# Fitting a nanobody to an ODP domain

A tryptophan, one residue from the end of the target chain, offers a broad aromatic face at this site on an ODP domain-containing protein. The site also includes a helical surface and a loop bearing phenylalanine, isoleucine and aspartate.

The target sequence: MRTALFIPYYDVYTEVTPIMDGDILELENGRELMFITSPYLHFPGAFTTYDKQTKTLFSSDIFGAFSIDWELYANENYIEAMRVFHEPYIPHKSAIENFLNKIKNLEINMICPQHGSIINKDIQKYVEALRTFEVGTWL

The starting nanobody: QVQLQESGGGLVQPGGSLRLSCAASGSTVSTNVVGWYRQAPGKQREPVAISMPDGTTFYAEPVKGRFTISRDNAQNKVYLQMNSLKPEDTAVYYCWLFDIRRGTSSWGQGTQVTVSS

Computed backbone of the complex, before any changes:
Amino acid sequence: MRTALFIPYYDVYTEVTPIMDGDILELENGRELMFITSPYLHFPGAFTTYDKQTKTLFSSDIFGAFSIDWELYANENYIEAMRVFHEPYIPHKSAIENFLNKIKNLEINMICPQHGSIINKDIQKYVEALRTFEVGTWL
Amino acid sequence: QVQLQESGGGLVQPGGSLRLSCAASGSTVSTNVVGWYRQAPGKQREPVAISMPDGTTFYAEPVKGRFTISRDNAQNKVYLQMNSLKPEDTAVYYCWLFDIRRGTSSWGQGTQVTVSS
């Protein structure tokens, strides 16, 4: 259900209107969505969406995990699941660092990746885990 | 309980080949992430090769083009074909499985590979 809700927003905007960092879309109900590009997390044209009202980051692949048998909320095993999902795919540490700099001043109450679990507690713990992954060592 | 049993290690001359095998039980190779790590004396365990459930593979730079990871889903096994072996490949090689459903890693006991004249 969550995946279906997010896919239309991503696909529509990438096909019709070029997306730039900080672009804001105001929906008919007054809700504002901010686009944040995340190149190479996990593909060159990747981006995330931030909902300013609920302070929710829809993070696409970032903070994600393989979700064949998904637990709704992140648990004590989730950082290892994130590591397996990110370390082999991300080509350089700067991709992570650049993205984290873009979100460092955002108030984030919840992170909803396209795959894996929702992170709704200890947000900074997962941000710091992502910062420490040993990326760029795989070919 | 996941158990991984490696075999196929040994002593080989530089330029030689070895094939490592890993038999898994308690988890399914076909639906999980599998791989090989190695640890040389006095060094930290380092990744060698990873195979994703969709068939995508990743290799550490020092082994790319010489080593090939593969799966036998029917026998629930993982292999590492190691060609053009060099003395710096000398290490204990560990089979690794990440159980996607559980979010946990499991390790074999390791098999010694020694590349020496």
């Amino acid at each position: 259900m969550r995946t279906a809700l997010f896919i239309p927003y991503y696909d529509v905007y990438t096909e019709v209107t070029p997306i730039m960092d900080g672009d804001i879309l105001e929906l008919e109900n007054g809700r504002e969505l901010m686009f944040i590009t995340s190149p190479y997390l996990h593909f060159p044209g990747a981006f995330t969406t931030y909902d300013k009202q609920t302070k929710t980051l829809f993070s696409s692949d970032i903070f994600g995990a393989f979700s064949i048998d998904w637990e709704l909320y992140a648990n004590e095993n989730y950082i290892e699941a994130m590591r397996v999902f990110h370390e082999p795919y991300i080509p350089h540490k700067s991709a992570i660092e650049n993205f984290l700099n873009k979100i460092k001043n955002l108030e984030i109450n919840m992170i909803c990746p396209q795959h894996g679990s929702i992170i709704n507690k200890d947000i900074q713990k997962y941000v710091e885990a992502l910062r420490t992954f040993e990326v760029g060592t795989w070919l | 309980q996941v158990q991984l049993q490696e075999s196929g290690g040994g002593l080989v001359q530089p330029g030689g080949s070895l094939r490592l095998s890993c038999a898994a039980s308690g988890s399914t190779v076909s639906t999980n992430v599998v791989g090989w790590y190695r640890q040389a004396p006095g060094k930290q365990r380092e990744p060698v090769a990873i195979s994703m459930p969709d068939g995508t593979t990743f290799y550490a730079e020092p082994v790319k083009g010489r080593f090939t990871i593969s799966r036998d889903n029917a026998q629930n096994k993982v292999y590492l074909q190691m060609n053009s072996l060099k003395p710096e490949d000398t290490a204990v090689y560990y089979c690794w499985l990440f159980d996607i459903r559980r979010g946990t890693s499991s390790w074999g006991q390791g098999t010694q590979v020694t590349v020496s004249s």

Every structure and binding outcome here is computed, and none is measured. Numbering runs sequentially along each chain and follows no antibody scheme.

In the starting model, the binder's CDR1 loop meets target Phe66 and Val84, while CDR2 covers target Pro88, Tyr89 and Trp138. CDR3 reaches from the target's Phe66 loop to the helix carrying Ala81. Each design is built on and compared with the best so far, called the working design.

## Around the target's Phe66

What does lysine in place of Val33, in CDR1, do? It is predicted to diminish binding sharply. The valine rests against target Phe66 and Val84, and with lysine the complex cannot be modelled reliably. A long, charged side chain probably pays heavily for shedding water in such a greasy spot, so valine stays.

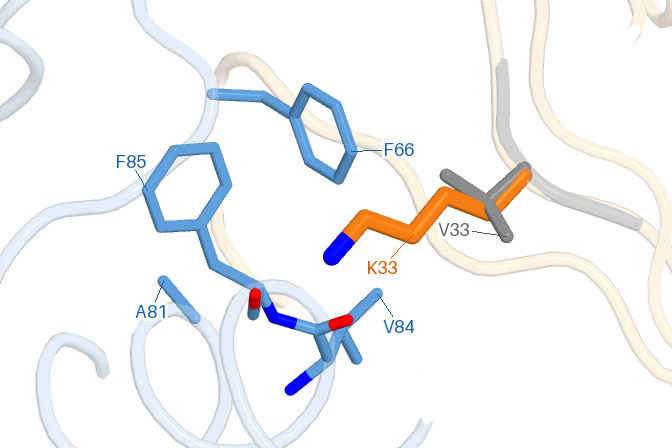
Lysine (orange) in place of Val33 (gray), laid onto the earlier pose near target Phe66 and Val84 (blue). Dashes in these pictures mark polar contacts in a single prediction; the text counts only contacts that most of the models share.

How does asparagine in place of Ile100, in CDR3, fare? It is predicted to boost binding, and this becomes the working design. Isoleucine touches target Phe66 and Ile68, whereas asparagine keeps only Phe66. Binder Ser105 also loses its hydrogen bond to target Glu80, so the contacts do not explain the gain.

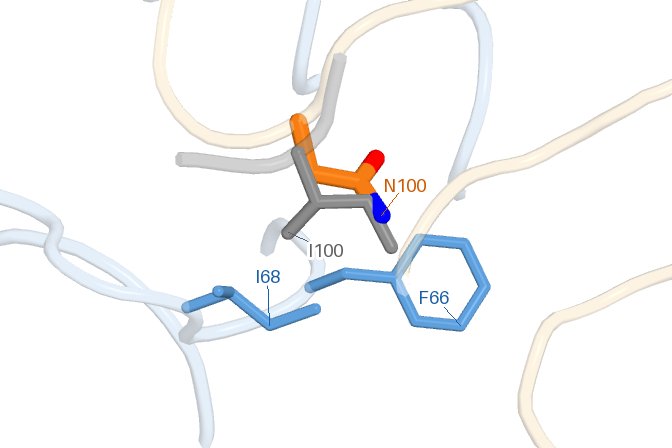
Asparagine in place of Ile100, beside target Phe66 and Ile68.

What if CDR3 takes tyrosine in place of Phe98, threonine in place of Asn100 and serine in place of Gly103? Predicted binding diminishes, and the set is dropped. Binder Phe98 lies across target Glu80, Ala81 and Val84, where an added hydroxyl might fit poorly. The new pose is uncertain, however, and no single substitution can be blamed.

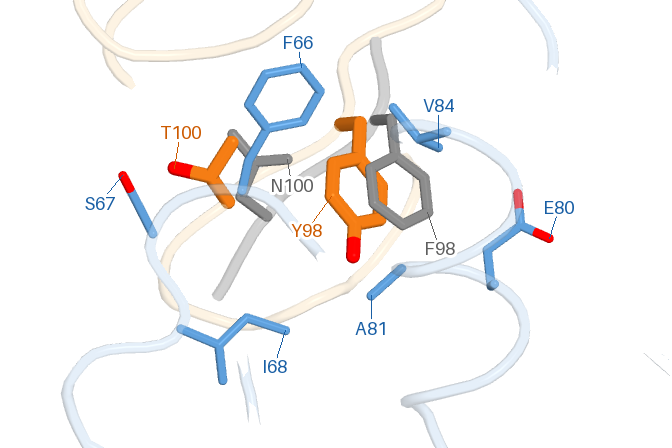
Tyrosine in place of Phe98 and threonine in place of Asn100, near target Phe66, Ile68, Glu80 and Val84.

## The Pro88 and Trp138 patch and its surroundings

Does methionine in place of Ile50, in CDR2, matter? Predicted binding is about the same, so isoleucine remains. The longer chain keeps target Trp138 and also reaches Pro88, while binder Tyr59 gains a backbone hydrogen bond with target Leu139. Binder Arg101, though, trades its salt bridge to target Asp69 for contact with Trp70, perhaps offsetting those gains.

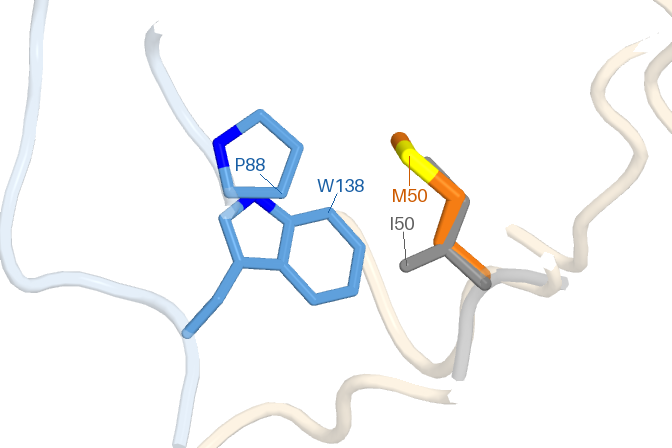
Methionine in place of Ile50, with target Pro88 and Trp138.

What comes of histidine in place of Phe58 in CDR2, with leucine in place of Asp99 and isoleucine in place of Asn100 in CDR3? Together they are predicted to diminish binding greatly and are discarded. No dependable pose emerges. The set alters a ring that touches target Pro88, Tyr89 and Trp138, replaces an aspartate with no steady partner and reverses the earlier gain, so the cause is unresolved.

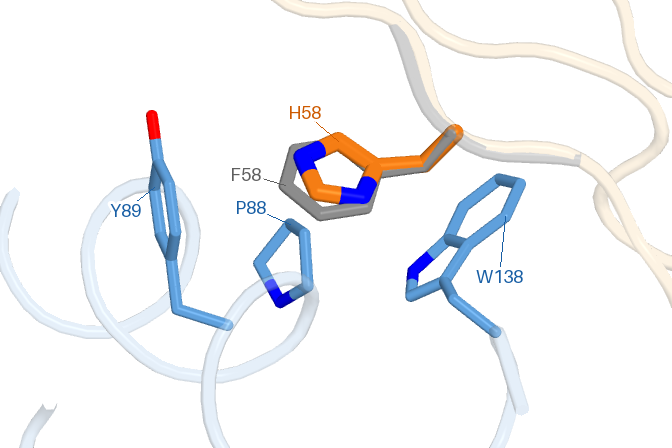
Histidine in place of Phe58, laid onto the earlier pose near target Pro88, Tyr89 and Trp138.

And valine in place of Met52, in CDR2? The prediction hardly moves, and methionine is kept. Methionine spans target Phe66, Pro88 and Tyr89, while the shorter valine reaches only Phe66. A new contact between binder Thr31 and target Ile68 may compensate.

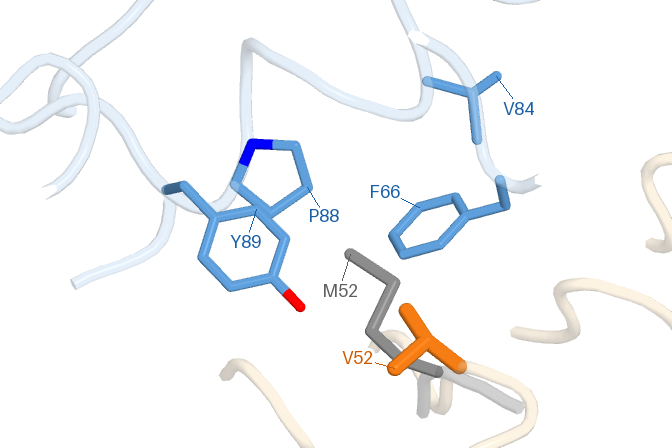
Valine in place of Met52, with target Phe66, Pro88 and Tyr89.

What does histidine in place of Phe58 do alone? It is predicted to diminish binding, so phenylalanine stays. The pose becomes uncertain, but a smaller, more polar ring plausibly makes a poorer partner for the hydrophobic surfaces of target Pro88, Tyr89 and Trp138.

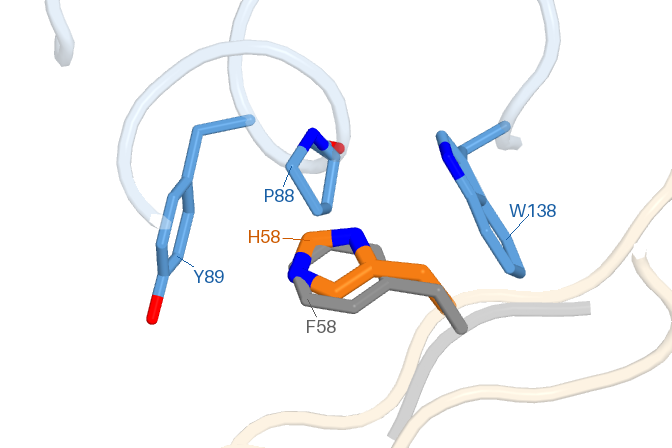
Histidine in place of Phe58, beside target Pro88, Tyr89 and Trp138.

How about changing all three loops, with leucine in place of Val33, valine in place of Ile50 and histidine in place of Gly103? Computed binding diminishes steeply, and none is retained. Leucine could crowd target Phe66 and Val84, valine could fall short of target Trp138, and histidine adds bulk near target Asn77. Without a trustworthy pose, these remain guesses.

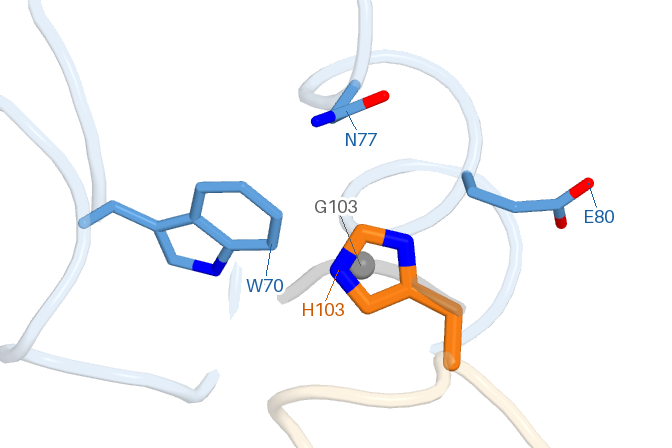
Histidine in place of Gly103, near target Trp70, Asn77 and Glu80.

What follows from threonine in place of Asp54, in CDR2? This is predicted to diminish binding severely, so aspartate is kept. It only grazes target Tyr89, and the new design cannot be placed reliably, leaving the contacts no help. The aspartate may support the shape of its own loop.

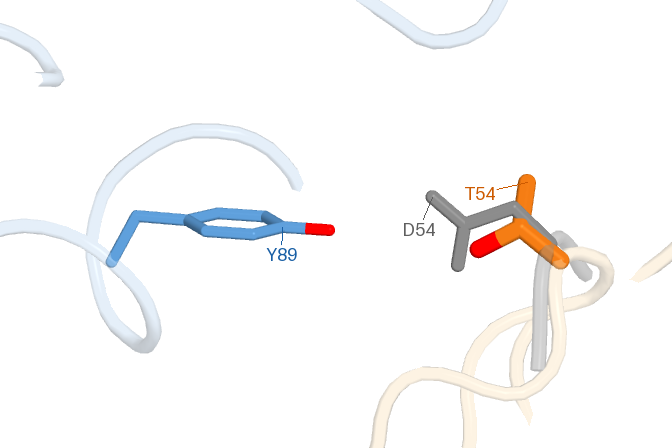
Threonine in place of Asp54, laid onto the earlier pose near target Tyr89.

## The Asn77 helix and the target's tail

What happens with methionine in place of Ile50 and tryptophan in place of Tyr59 in CDR2, plus tryptophan in place of Gly103 in CDR3? The combination is predicted to boost binding greatly and becomes the working design.

Binder Met50 adds target Pro88 to its Trp138 contact. Where the tyrosine only brushes target Trp138, binder Trp59 leans on target Leu139 and shares a backbone hydrogen bond with it. The glycine scarcely reaches the target, but binder Trp103 settles against target Asn75, Asn77, Tyr78 and Ala81 and hydrogen-bonds to the Phe66 backbone. Target Ile68 also gains contacts with binder Thr31 and Arg101, and a backbone hydrogen bond with binder Asn100. Since methionine alone changes little, one or both tryptophans probably contribute, though neither is tested separately.

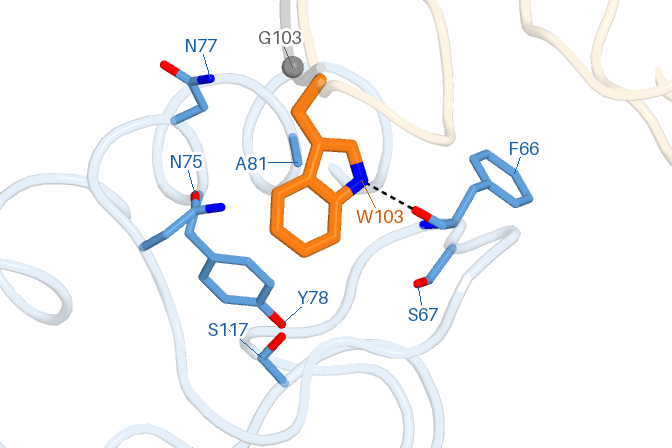
Tryptophan in place of Gly103, among target Phe66, Asn75, Asn77, Tyr78 and Ala81.

Where do alanine in place of Pro53, threonine in place of Trp59 and glycine in place of Arg102 lead? They are expected to diminish binding and are set aside. The backbone hydrogen bonds to target Leu139 and Asn77 survive. However, threonine gives up the packing against Leu139, and binder positions 33, 53 and 100 all lose target Phe66, suggesting that hydrophobic coverage matters.

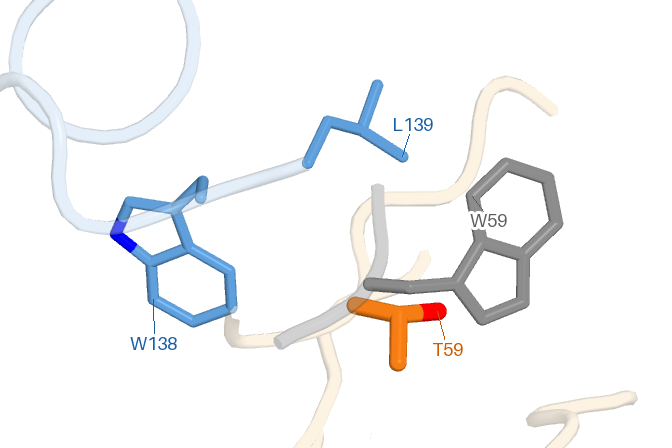
Threonine in place of Trp59, beside target Trp138 and Leu139.

What about valine in place of Arg102, in CDR3? Predicted binding holds steady, and arginine remains. Either residue bonds to target Asn77 through its backbone, which probably explains why such different side chains serve equally.

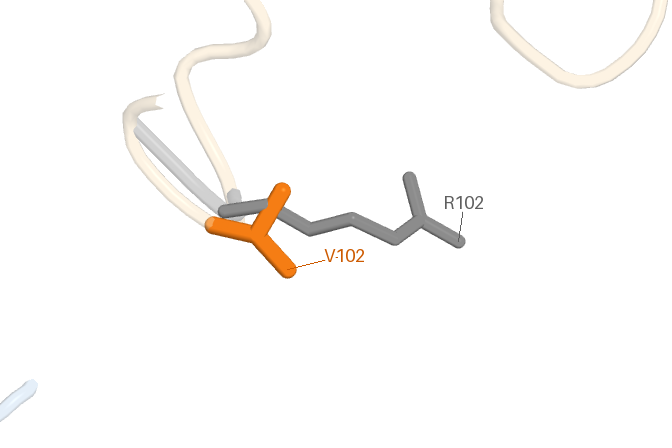
Valine in place of Arg102, with no target residue close enough to draw.

How does leucine in place of Phe58 compare? Modelled binding diminishes, and the working design stands. Leucine retains target Pro88 and Trp138 but loses Tyr89. Taken with the histidine result, this suggests that the position needs both the reach and the nonpolar character of phenylalanine.

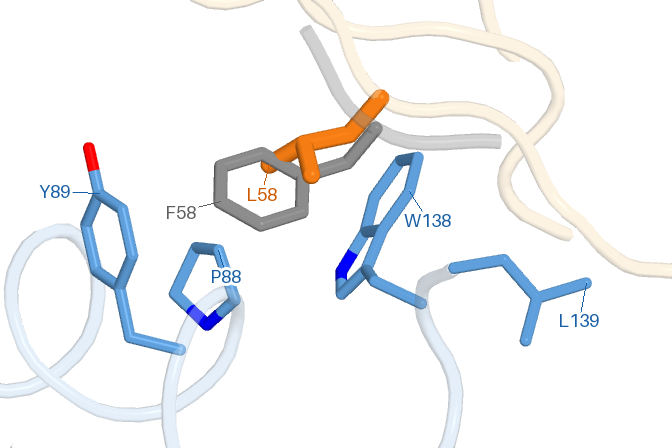
Leucine in place of Phe58, with target Pro88, Tyr89 and Trp138.

Next door in CDR2, what does serine in place of Thr57 change? Binding is predicted to stay much the same, so threonine is kept. Both merely skim target Leu139, and the lost methyl group seems to have little work to do.

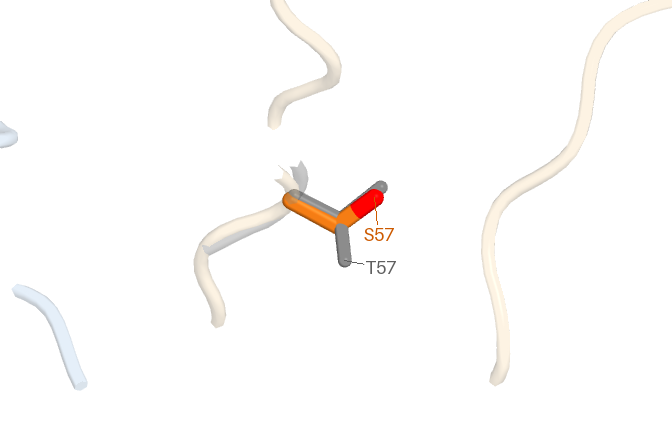
Serine in place of Thr57, with no target residue near enough to show.

## The loop from Phe66 to Asp69

What results from aspartate in place of Trp59, threonine in place of Asn100 and tyrosine in place of Arg101? The trio is predicted to diminish binding and is not adopted. Aspartate loses the packing and backbone bond with target Leu139, although binder Lys64 gains a hydrogen bond there. Threonine keeps the backbone bond to target Ile68, but neither it nor tyrosine nestles against that residue. Tyrosine also forfeits the salt bridge to target Asp69. Any of these losses could contribute.

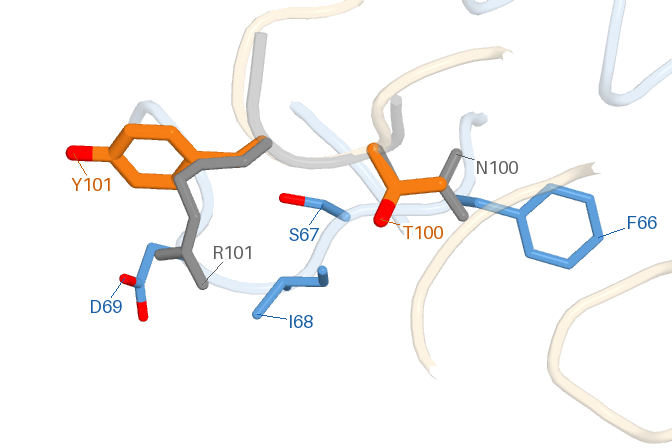
Threonine in place of Asn100 and tyrosine in place of Arg101, along target Phe66, Ile68 and Asp69.

Does leucine in place of Asn100 shift the balance? Predicted binding is essentially unchanged, so asparagine stays. Leucine preserves the contacts with target Phe66 and Ile68, including the backbone bond, so a polar side chain appears unnecessary. Elsewhere, binder Thr31 loses target Ile68, and binder Val33 and Pro53 lose target Phe66, at no evident net cost.

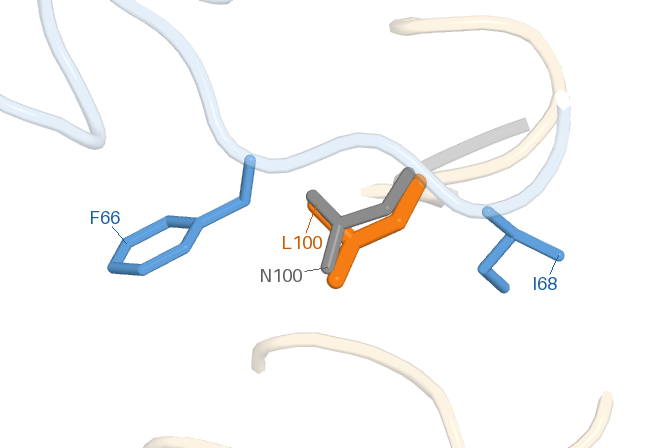
Leucine in place of Asn100, against target Phe66 and Ile68.

What of glycine in place of Thr31, arginine in place of Pro53 and aspartate in place of Asn100? Predicted binding diminishes drastically, and all three are rejected. The original residues together cover target Phe66 and Ile68. Two new charges beside these nonpolar groups may be costly, but no reliable pose shows which substitution matters.

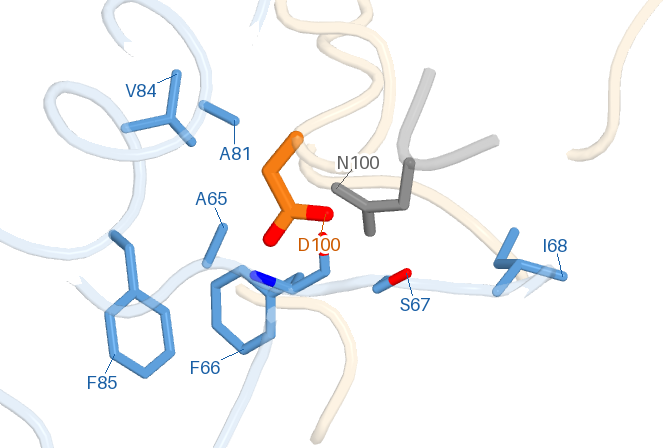
Aspartate in place of Asn100, laid onto the earlier pose near target Phe66, Ser67 and Ile68.

## The whole interface

The best design has methionine in place of Ile50, tryptophan in place of Tyr59, asparagine in place of Ile100 and tryptophan in place of Gly103. Together these are predicted to boost binding greatly over the start, with moderate confidence in the modelled interface.

Its sequence: QVQLQESGGGLVQPGGSLRLSCAASGSTVSTNVVGWYRQAPGKQREPVAMSMPDGTTFWAEPVKGRFTISRDNAQNKVYLQMNSLKPEDTAVYYCWLFDNRRWTSSWGQGTQVTVSS

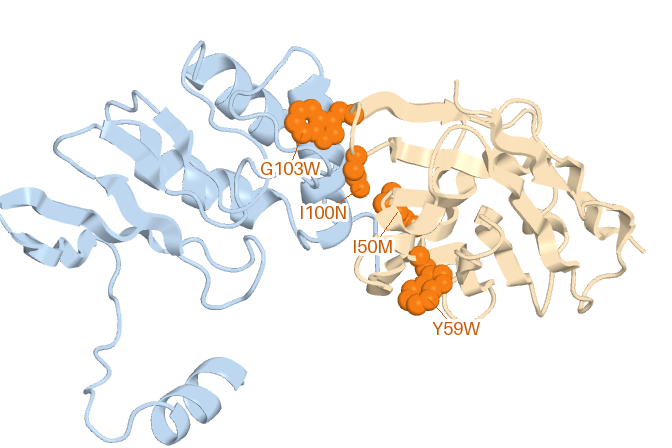
The final complex, with the target pale blue, the binder pale orange and the side chains that differ from the start as orange spheres.

The predictions favor a largely hydrophobic binder face. Binder Val33 sits against target Phe66 and Val84, binder Phe98 lies along the helix, and binder Phe58 spans target Pro88, Tyr89 and Trp138. Tryptophans at binder positions 59 and 103, favored as a set with Met50, extend this face to target Leu139 and Tyr78. Binder Asp54 is worth keeping, as perhaps is Arg101 for its salt bridge.

Binder positions 100 and 102 make backbone bonds and allow some choice: asparagine or leucine at the first, arginine or valine at the second. Positions 52 and 57 tolerate valine and serine respectively. The predictions argue against lysine at 33, threonine at 54 and histidine or leucine at 58, and, more tentatively, against shrinking Trp59 or adding charges beside target Phe66.